# Substitutions in a minibinder against a bacterial heme-binding protein

The target was a heme-binding protein from Alphaproteobacteria, possibly a single domain of it.

Target sequence: MKLKTNLSLDVANNIIDSAIENGREQNLLPLTVVILDSGGKIIASKSEDGSSNMRFEIAYGKAWGALGLGMSSRLIADKMSSRPTFLNALAALSKGKFIPVPGGVLIEDAEGFTIGALGISGDTSEKDEYCAITAIKESGLFPEPAEIDLSLNSSYRSKFY

Starting minibinder: SEELYQYLKRAFDQFTLEEKKLFIRALYHQYPDHRPIDKPAKDMTEEELNEVMDAFRAVLASQ

In silico complex, binder last:
């Protein structure tokens, strides 16, 4: 079987480093960042010093679940929070690789194809997602969701900007 | 295990059509080498989705 690389290791490492830098600029708790290709293979991951032992599984499950359903972990949470039978079945199927809270973001190319997913764990889910979306944009790629959650109040936004 | 398959099958039978499509997509993501119907889940009829779920029995039971 011949495989096509749509998200290179070099690009993936740049995205990870950007996400970690975004977290440092905002003084977040230590992050763990996982990036998957479109087939769910781990391309790369990094854990900052002090990141707790569950952070990889959480970050991975956010990204894996997003690829598995074809939607970000925030959208999964928003659409399916009232459907616990469905969510519990997915958790059992995936053996825990399914974490339906913000911080799992699809990576799209300029043509709109999903080429991977980025998962982050370490601070609040919303701050994890902020780092993911921002890092993908800074790499010249296209996050899904395209924008941070603008329902956050202005005092939260002023802390980051 | 067979218990895993039976749990998932009971839940699946209660899913909406959209949930069945999403669940089969997730099955194909979890087990990419086992594709009983080789097309995207979004394009399947409910009958096809049910057939795929049933065809996963052996794979899920072996877990």
């Amino acid at each position: 079987m011949k495989l096509k690389t749509n998200l290179s290791l070099d690009v993936a490492n740049n995205i990870i480093d950007s996400a970690i830098e975004n977290g440092r600029e905002q003084n977040l708790l230590p992050l763990t960042v996982v990036i998957l290709d479109s087939g769910g293979k781990i391309i790369a991951s990094k854990s900052e010093d002090g990141s707790s032992n569950m952070r990889f599984e959480i970050a991975y499950g956010k990204a894996w679940g997003a690829l598995g359903l074809g939607m970000s972990s925030r959208l999964i949470a928003d659409k399916m929070s009232s459907r616990p039978t469905f969510l519990n079945a997915l958790a059992a199927l995936s053996k825990g690789k399914f974490i339906p809270v913000p911080g799992g973001v699809l990576i799209e190319d300029a043509e709109g194809f999903t080429i991977g997913a980025l998962g982050i764990s370490g601070d609040t889910s919303e701050k994890d997602e902020y780092c993911a979306i921002t890092a993908i944009k800074e790499s010249g790629l296209f996050p899904e969701p395209a924008e941070i959650d603008l329902s956050l109040n202005s005092s939260y936004r002023s802390k980051f900007y | 295990s067979e218990e895993l398959y039976q749990y998932l099958k009971r839940a699946f039978d209660q899913f909406t059509l959209e949930e069945k499509k999403l669940f089969i997509r997730a099955l194909y993501h979890q087990y990419p080498d086992h594709r009983p119907i080789d097309k995207p889940a979004k394009d399947m009829t409910e009958e096809e989705l049910n057939e795929v779920m049933d065809a996963f029995r052996a794979v899920l039971a072996s877990q």

All structures and changes in binding described here were predicted by computation, not measured.

## p.Glu19Tyr/p.Phe23Leu

This variant ranked about level with the starting design, which remained the template. In binder helix 2, Tyr19 replaced a salt bridge to target Arg83 with a hydrogen bond and packing, and also reached Met80. The smaller Leu23 kept target Phe86 and Leu93 but lost Ala89 and Leu90. Gains and losses may have cancelled.

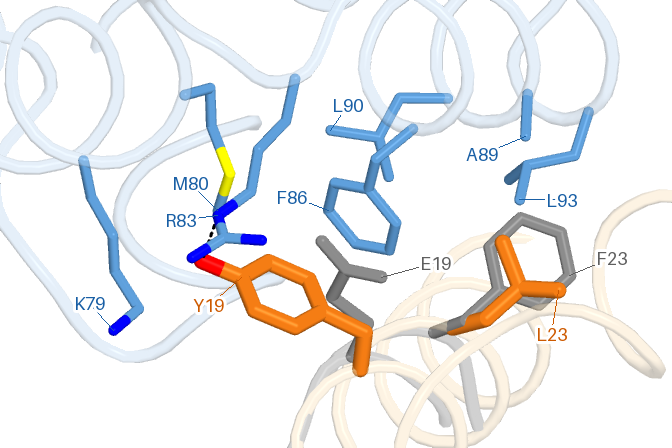
p.Glu19Tyr/p.Phe23Leu near target Arg83, Phe86 and Leu93, with old side chains gray, new ones orange and target residues blue. Dashes in these pictures mark polar contacts in a single prediction; the text follows the consensus of the predictions, so the two can differ.

## p.Phe23Pro

Proline at position 23 ranked far worse. The binder's phenylalanine had covered target Phe86, Ala89, Leu90 and Leu93, and the variant could not be placed reliably. Proline lacks a backbone amide hydrogen, so it probably disrupted helix 2 besides removing a large hydrophobic group.

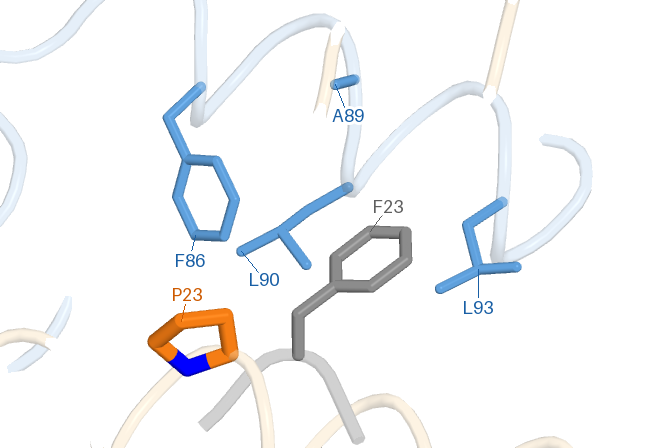
p.Phe23Pro with target Phe86, Ala89, Leu90 and Leu93.

## p.Val59Phe

Phenylalanine at position 59, in binder helix 3, was superior by the score and entered the template. Neither side chain touched the target consistently. Elsewhere, binder Gln30 and Tyr31 gained packing against target Ser94 and Leu93, respectively, while binder Gln63 lost its hydrogen bond to target Lys95. Any benefit was presumably indirect.

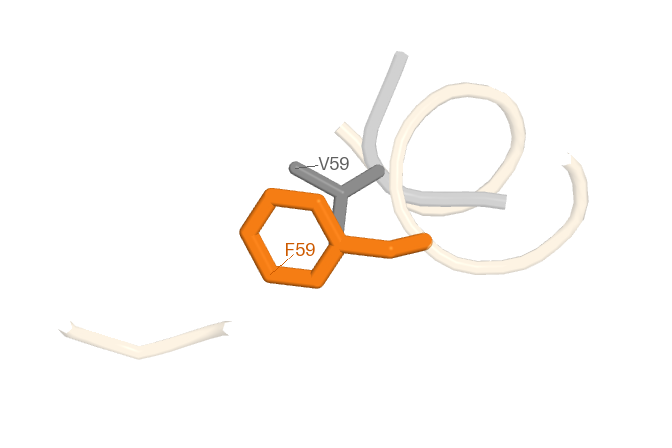
p.Val59Phe, with no target residue near enough to draw.

## p.Arg25Glu/p.Ala26Ser

This helix 2 pair ranked far below the template and yielded no dependable binding pose. Binder Arg25 had donated hydrogen bonds to the backbone of target Leu67 and Gly68, which a glutamate side chain cannot normally do. Ser26 added polarity where alanine had grazed target Leu69, Leu90 and Leu93. Either substitution could have been responsible.

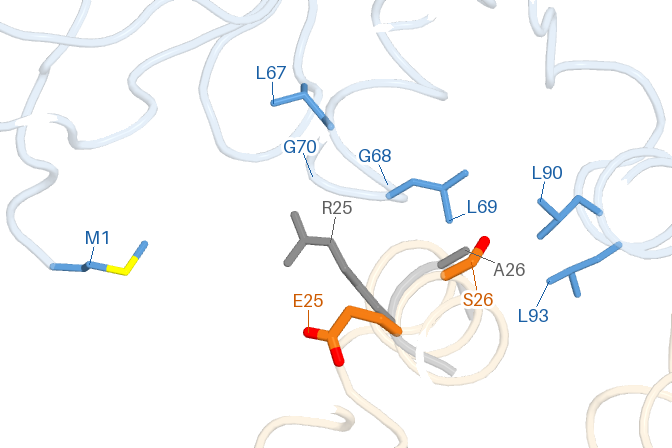
p.Arg25Glu/p.Ala26Ser with target Leu67, Gly68, Leu69 and Leu93.

## p.Gln14Gly/p.Glu19Ser

With glycine at 14 and serine at 19, the variant was far inferior by the score. Binder Ser19 still touched target Phe86 but offered Arg83 only a neutral hydrogen bond in place of the salt bridge. Binder Gln14 had merely brushed that arginine, though flexible glycine may have destabilized helix 1.

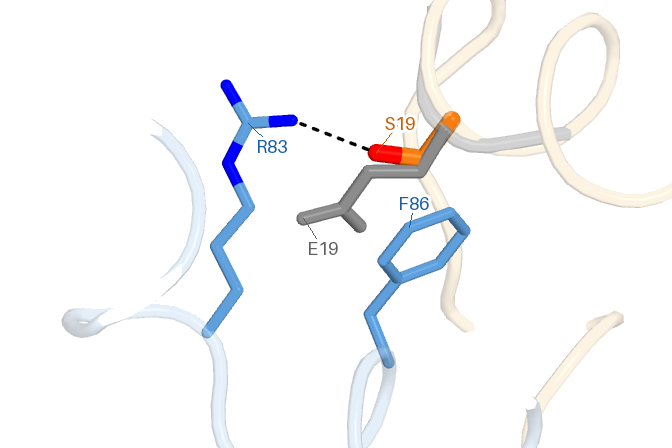
p.Glu19Ser beside target Arg83 and Phe86.

## p.Tyr7Trp

Tryptophan at position 7, in binder helix 1, ranked worse. Tyrosine had rested on target Ala92, whereas the larger ring lay against Asn88 and Ala89. Binder Leu8 and Tyr31 both lost target Leu93, suggesting that the added bulk disturbed nearby packing.

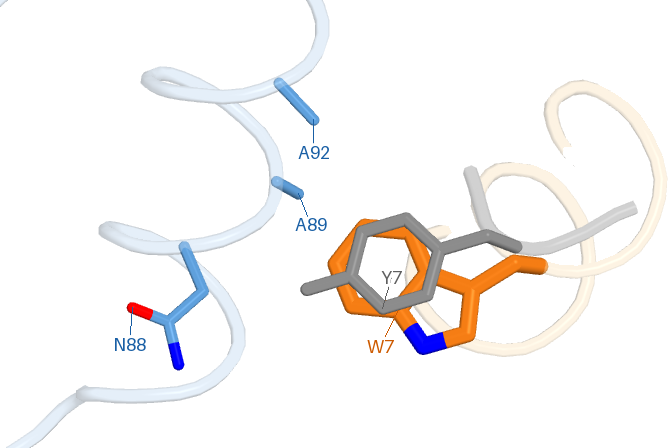
p.Tyr7Trp with target Asn88, Ala89 and Ala92.

## p.Tyr7Leu/p.Leu8Ala

Shrinking both helix 1 residues gave a variant that ranked far worse. Binder Leu7 scarcely reached target Ala92, and Ala8 retained target Ala89 and Leu93 with much less side chain to bury. Thinner hydrophobic coverage was a plausible cause, although binder Ala26 gained packing on target Leu90 and Phe98.

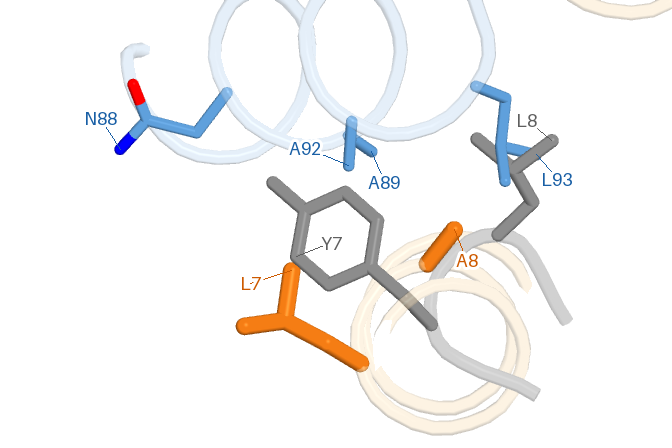
p.Tyr7Leu/p.Leu8Ala with target Ala89, Ala92 and Leu93.

## p.Leu22Phe/p.Tyr31Phe

These phenylalanines left the variant far inferior by the score. In binder helix 2, Phe22 kept target Met71 and Phe86 and added Met80. In the following loop, Phe31 still met target Leu93, though binder Leu8 no longer did. The contacts did not readily explain so large a drop.

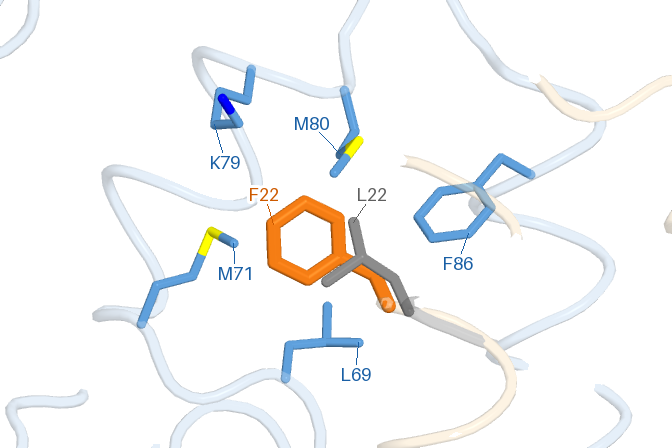
p.Leu22Phe with target Met71, Met80 and Phe86.

## p.Ala26Leu/p.His29Phe

This helix 2 pair ranked better and became part of the template. Where alanine had hardly reached the target, binder Leu26 packed against its Trp64, Gly68, Leu90 and Leu93. Binder Phe29 kept histidine's contacts with target Trp64, Leu67 and Gly68 and added Gly39. Binder Arg25 also gained a hydrogen bond to the backbone of target Leu69. Larger nonpolar side chains probably filled this surface more fully, with the target's glycines leaving room for them, but neither substitution was tested alone.

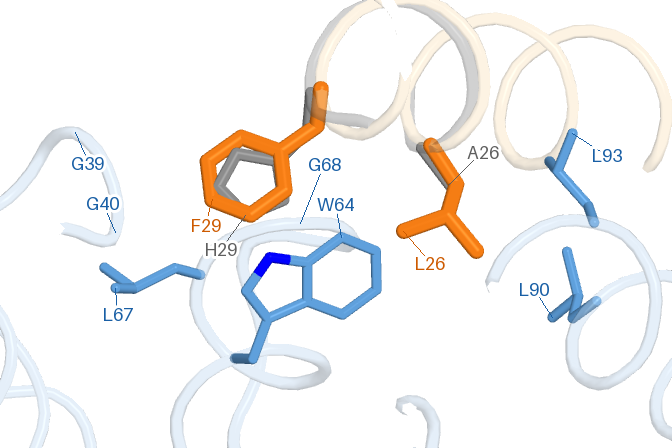
p.Ala26Leu/p.His29Phe with target Gly39, Trp64, Gly68, Leu90 and Leu93.

## p.Tyr7Phe/p.Arg25Tyr

The variant with Phe7 and Tyr25 ranked far worse. Binder Phe7 preserved the contact with target Ala92. Binder Tyr25 still lay on target Gly68 and Leu69 but lost arginine's hydrogen bonds to the backbone from Leu67 to Leu69. That loss seemed the likelier cause, since arginine's charged, branched tip suits clustered carbonyl oxygens.

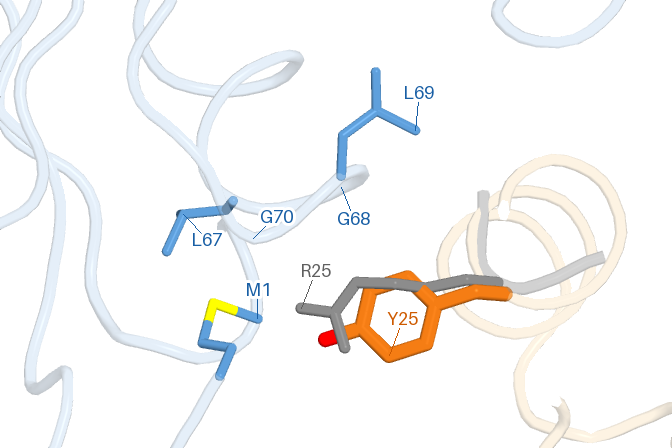
p.Arg25Tyr with target Leu67, Gly68 and Leu69.

## p.Leu27Pro/p.Gln30Arg

By the score, this variant was far inferior. Binder Leu27 had touched target Leu93, while Gln30 had packed against target Trp64 and Ser94 and hydrogen-bonded to Lys97. Neither replacement held a stable contact, and binder Arg25 lost its bonds to target Leu67 and Gly68. Proline may have distorted helix 2, and the new arginine may have been repelled by target Lys97.

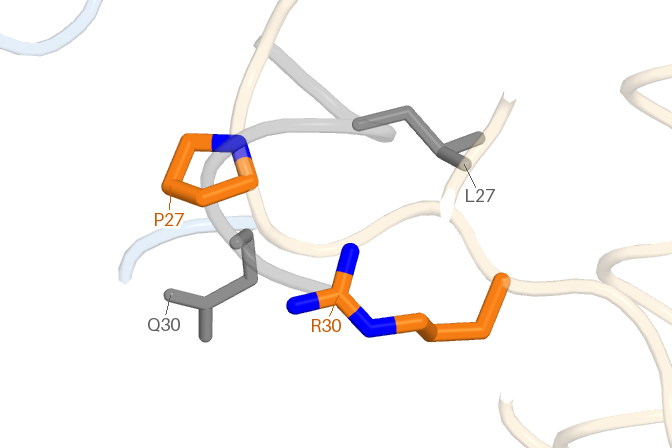
p.Leu27Pro/p.Gln30Arg, with the old binder laid onto the new pose and no target residue near enough to draw.

## p.Lys42Glu/p.Phe59Val

Reversing the charge at binder loop position 42 while restoring Val59 left the ranking essentially unchanged, and the template was kept. Neither position engaged the target before or after. Phe59 thus appeared dispensable in this background, unless Glu42 offset its loss.

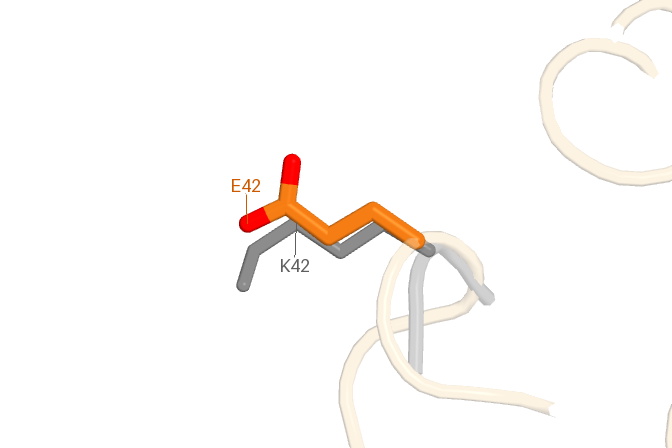
p.Lys42Glu, with no target residue near enough to draw.

## p.Glu19Lys

Lysine at binder position 19 ranked far worse. It still packed against target Phe86, but the salt bridge with Arg83 gave way to two positive charges close together. As this was the only substitution, repulsion in place of attraction was the simplest reading.

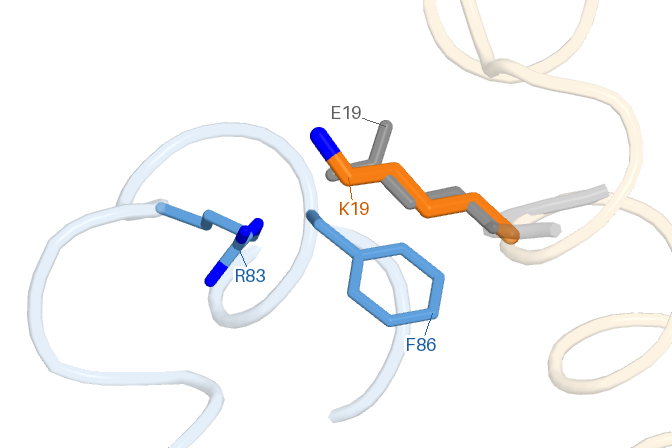
p.Glu19Lys beside target Arg83 and Phe86.

## p.Leu8Gln/p.Phe29Leu

This combination was far inferior by the score, and its position on the target was uncertain. Binder Gln8 put a polar amide where leucine had met target Ala89 and Leu93. Binder Leu29 removed the flat ring that had covered target Gly39, Trp64, Leu67 and Gly68. Hydrophobic packing may have weakened at both sites.

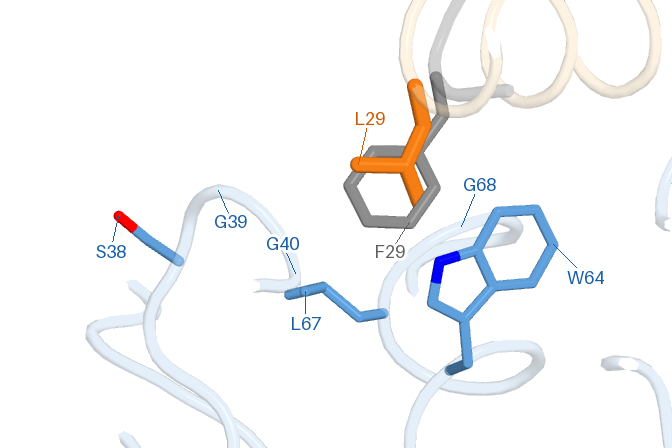
p.Phe29Leu with target Gly39, Trp64, Leu67 and Gly68.

## p.Ala11Val/p.Leu26Met

Valine at 11 with methionine at 26 ranked better, and both joined the template. In binder helix 1, Val11 packed against target Thr85, which alanine had only skimmed. Binder Met26 kept leucine's partners and extended to target Leu69 and Phe98, probably because its unbranched, flexible chain could reach further. Binder Tyr7 lost its contact with target Ala92.

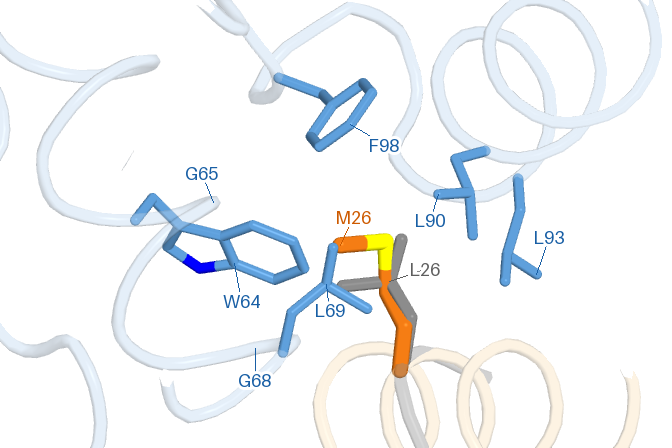
p.Leu26Met with target Trp64, Leu69, Leu90, Leu93 and Phe98.

## p.Met26Leu/p.Pro40Asp

Restoring Leu26 alongside Asp40 ranked worse, so the template stood. Binder Leu26 retained methionine's partners except target Phe98, and binder Gln30 and Tyr31 lost their packing on target Ser94 and Leu93. Binder loop position 40 made no lasting target contact with either side chain. This supported methionine at 26, although losing the loop's proline could also have mattered.

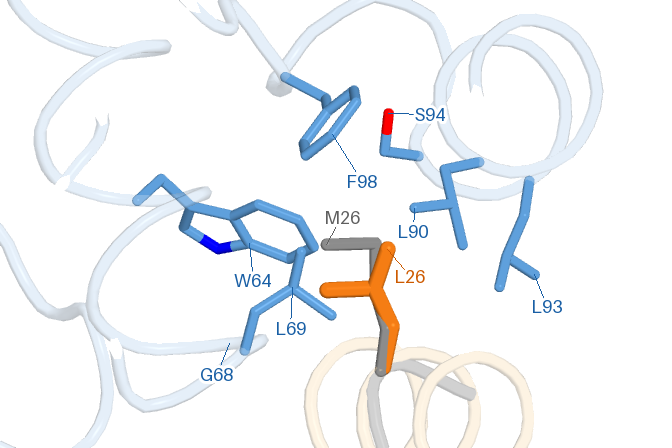
p.Met26Leu with target Trp64, Leu90, Leu93 and Phe98.

## The final design

The best design carried p.Ala11Val/p.Ala26Met/p.His29Phe/p.Val59Phe. It ranked far better than the starting design, with a confidently predicted interface.

Final sequence: SEELYQYLKRVFDQFTLEEKKLFIRMLYFQYPDHRPIDKPAKDMTEEELNEVMDAFRAFLASQ

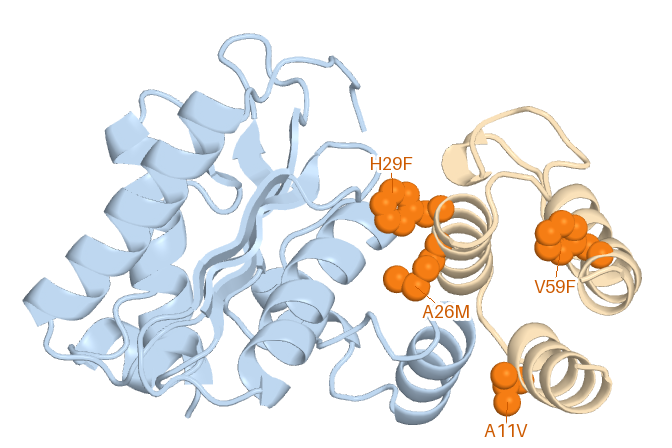
The final complex, with the target pale blue, the binder pale orange and side chains that differ from the start as orange spheres.

## What this target wants from a binder

The predictions favored an intact helix 2 laying nonpolar side chains across the target's helices. At binder position 26, they favored a long hydrophobic residue, with methionine spanning target Trp64 to Phe98. At 29, they favored a flat aromatic ring against target Gly39 and Trp64. Binder Leu22, Phe23 and Leu27 covered the patch around target Phe86 and Leu93, flanked by Leu8, Val11 and Phe15. Many of these preferences came from paired substitutions and remained tentative.

Polar contacts framed this core. The favored binder residues were Arg25 for the target backbone from Leu67 to Leu69, Gln30 near target Lys97, and Glu19 opposite target Arg83, although Tyr19 was tolerated alongside Leu23.

The predictions disfavored positive charge at binder position 19 and tryptophan at 7. Variants that put proline in helix 2, replaced Arg25, or made position 8 smaller or polar also ranked far worse. Extra bulk was favored only selectively, chiefly where a small side chain had left hydrophobic target surface within reach.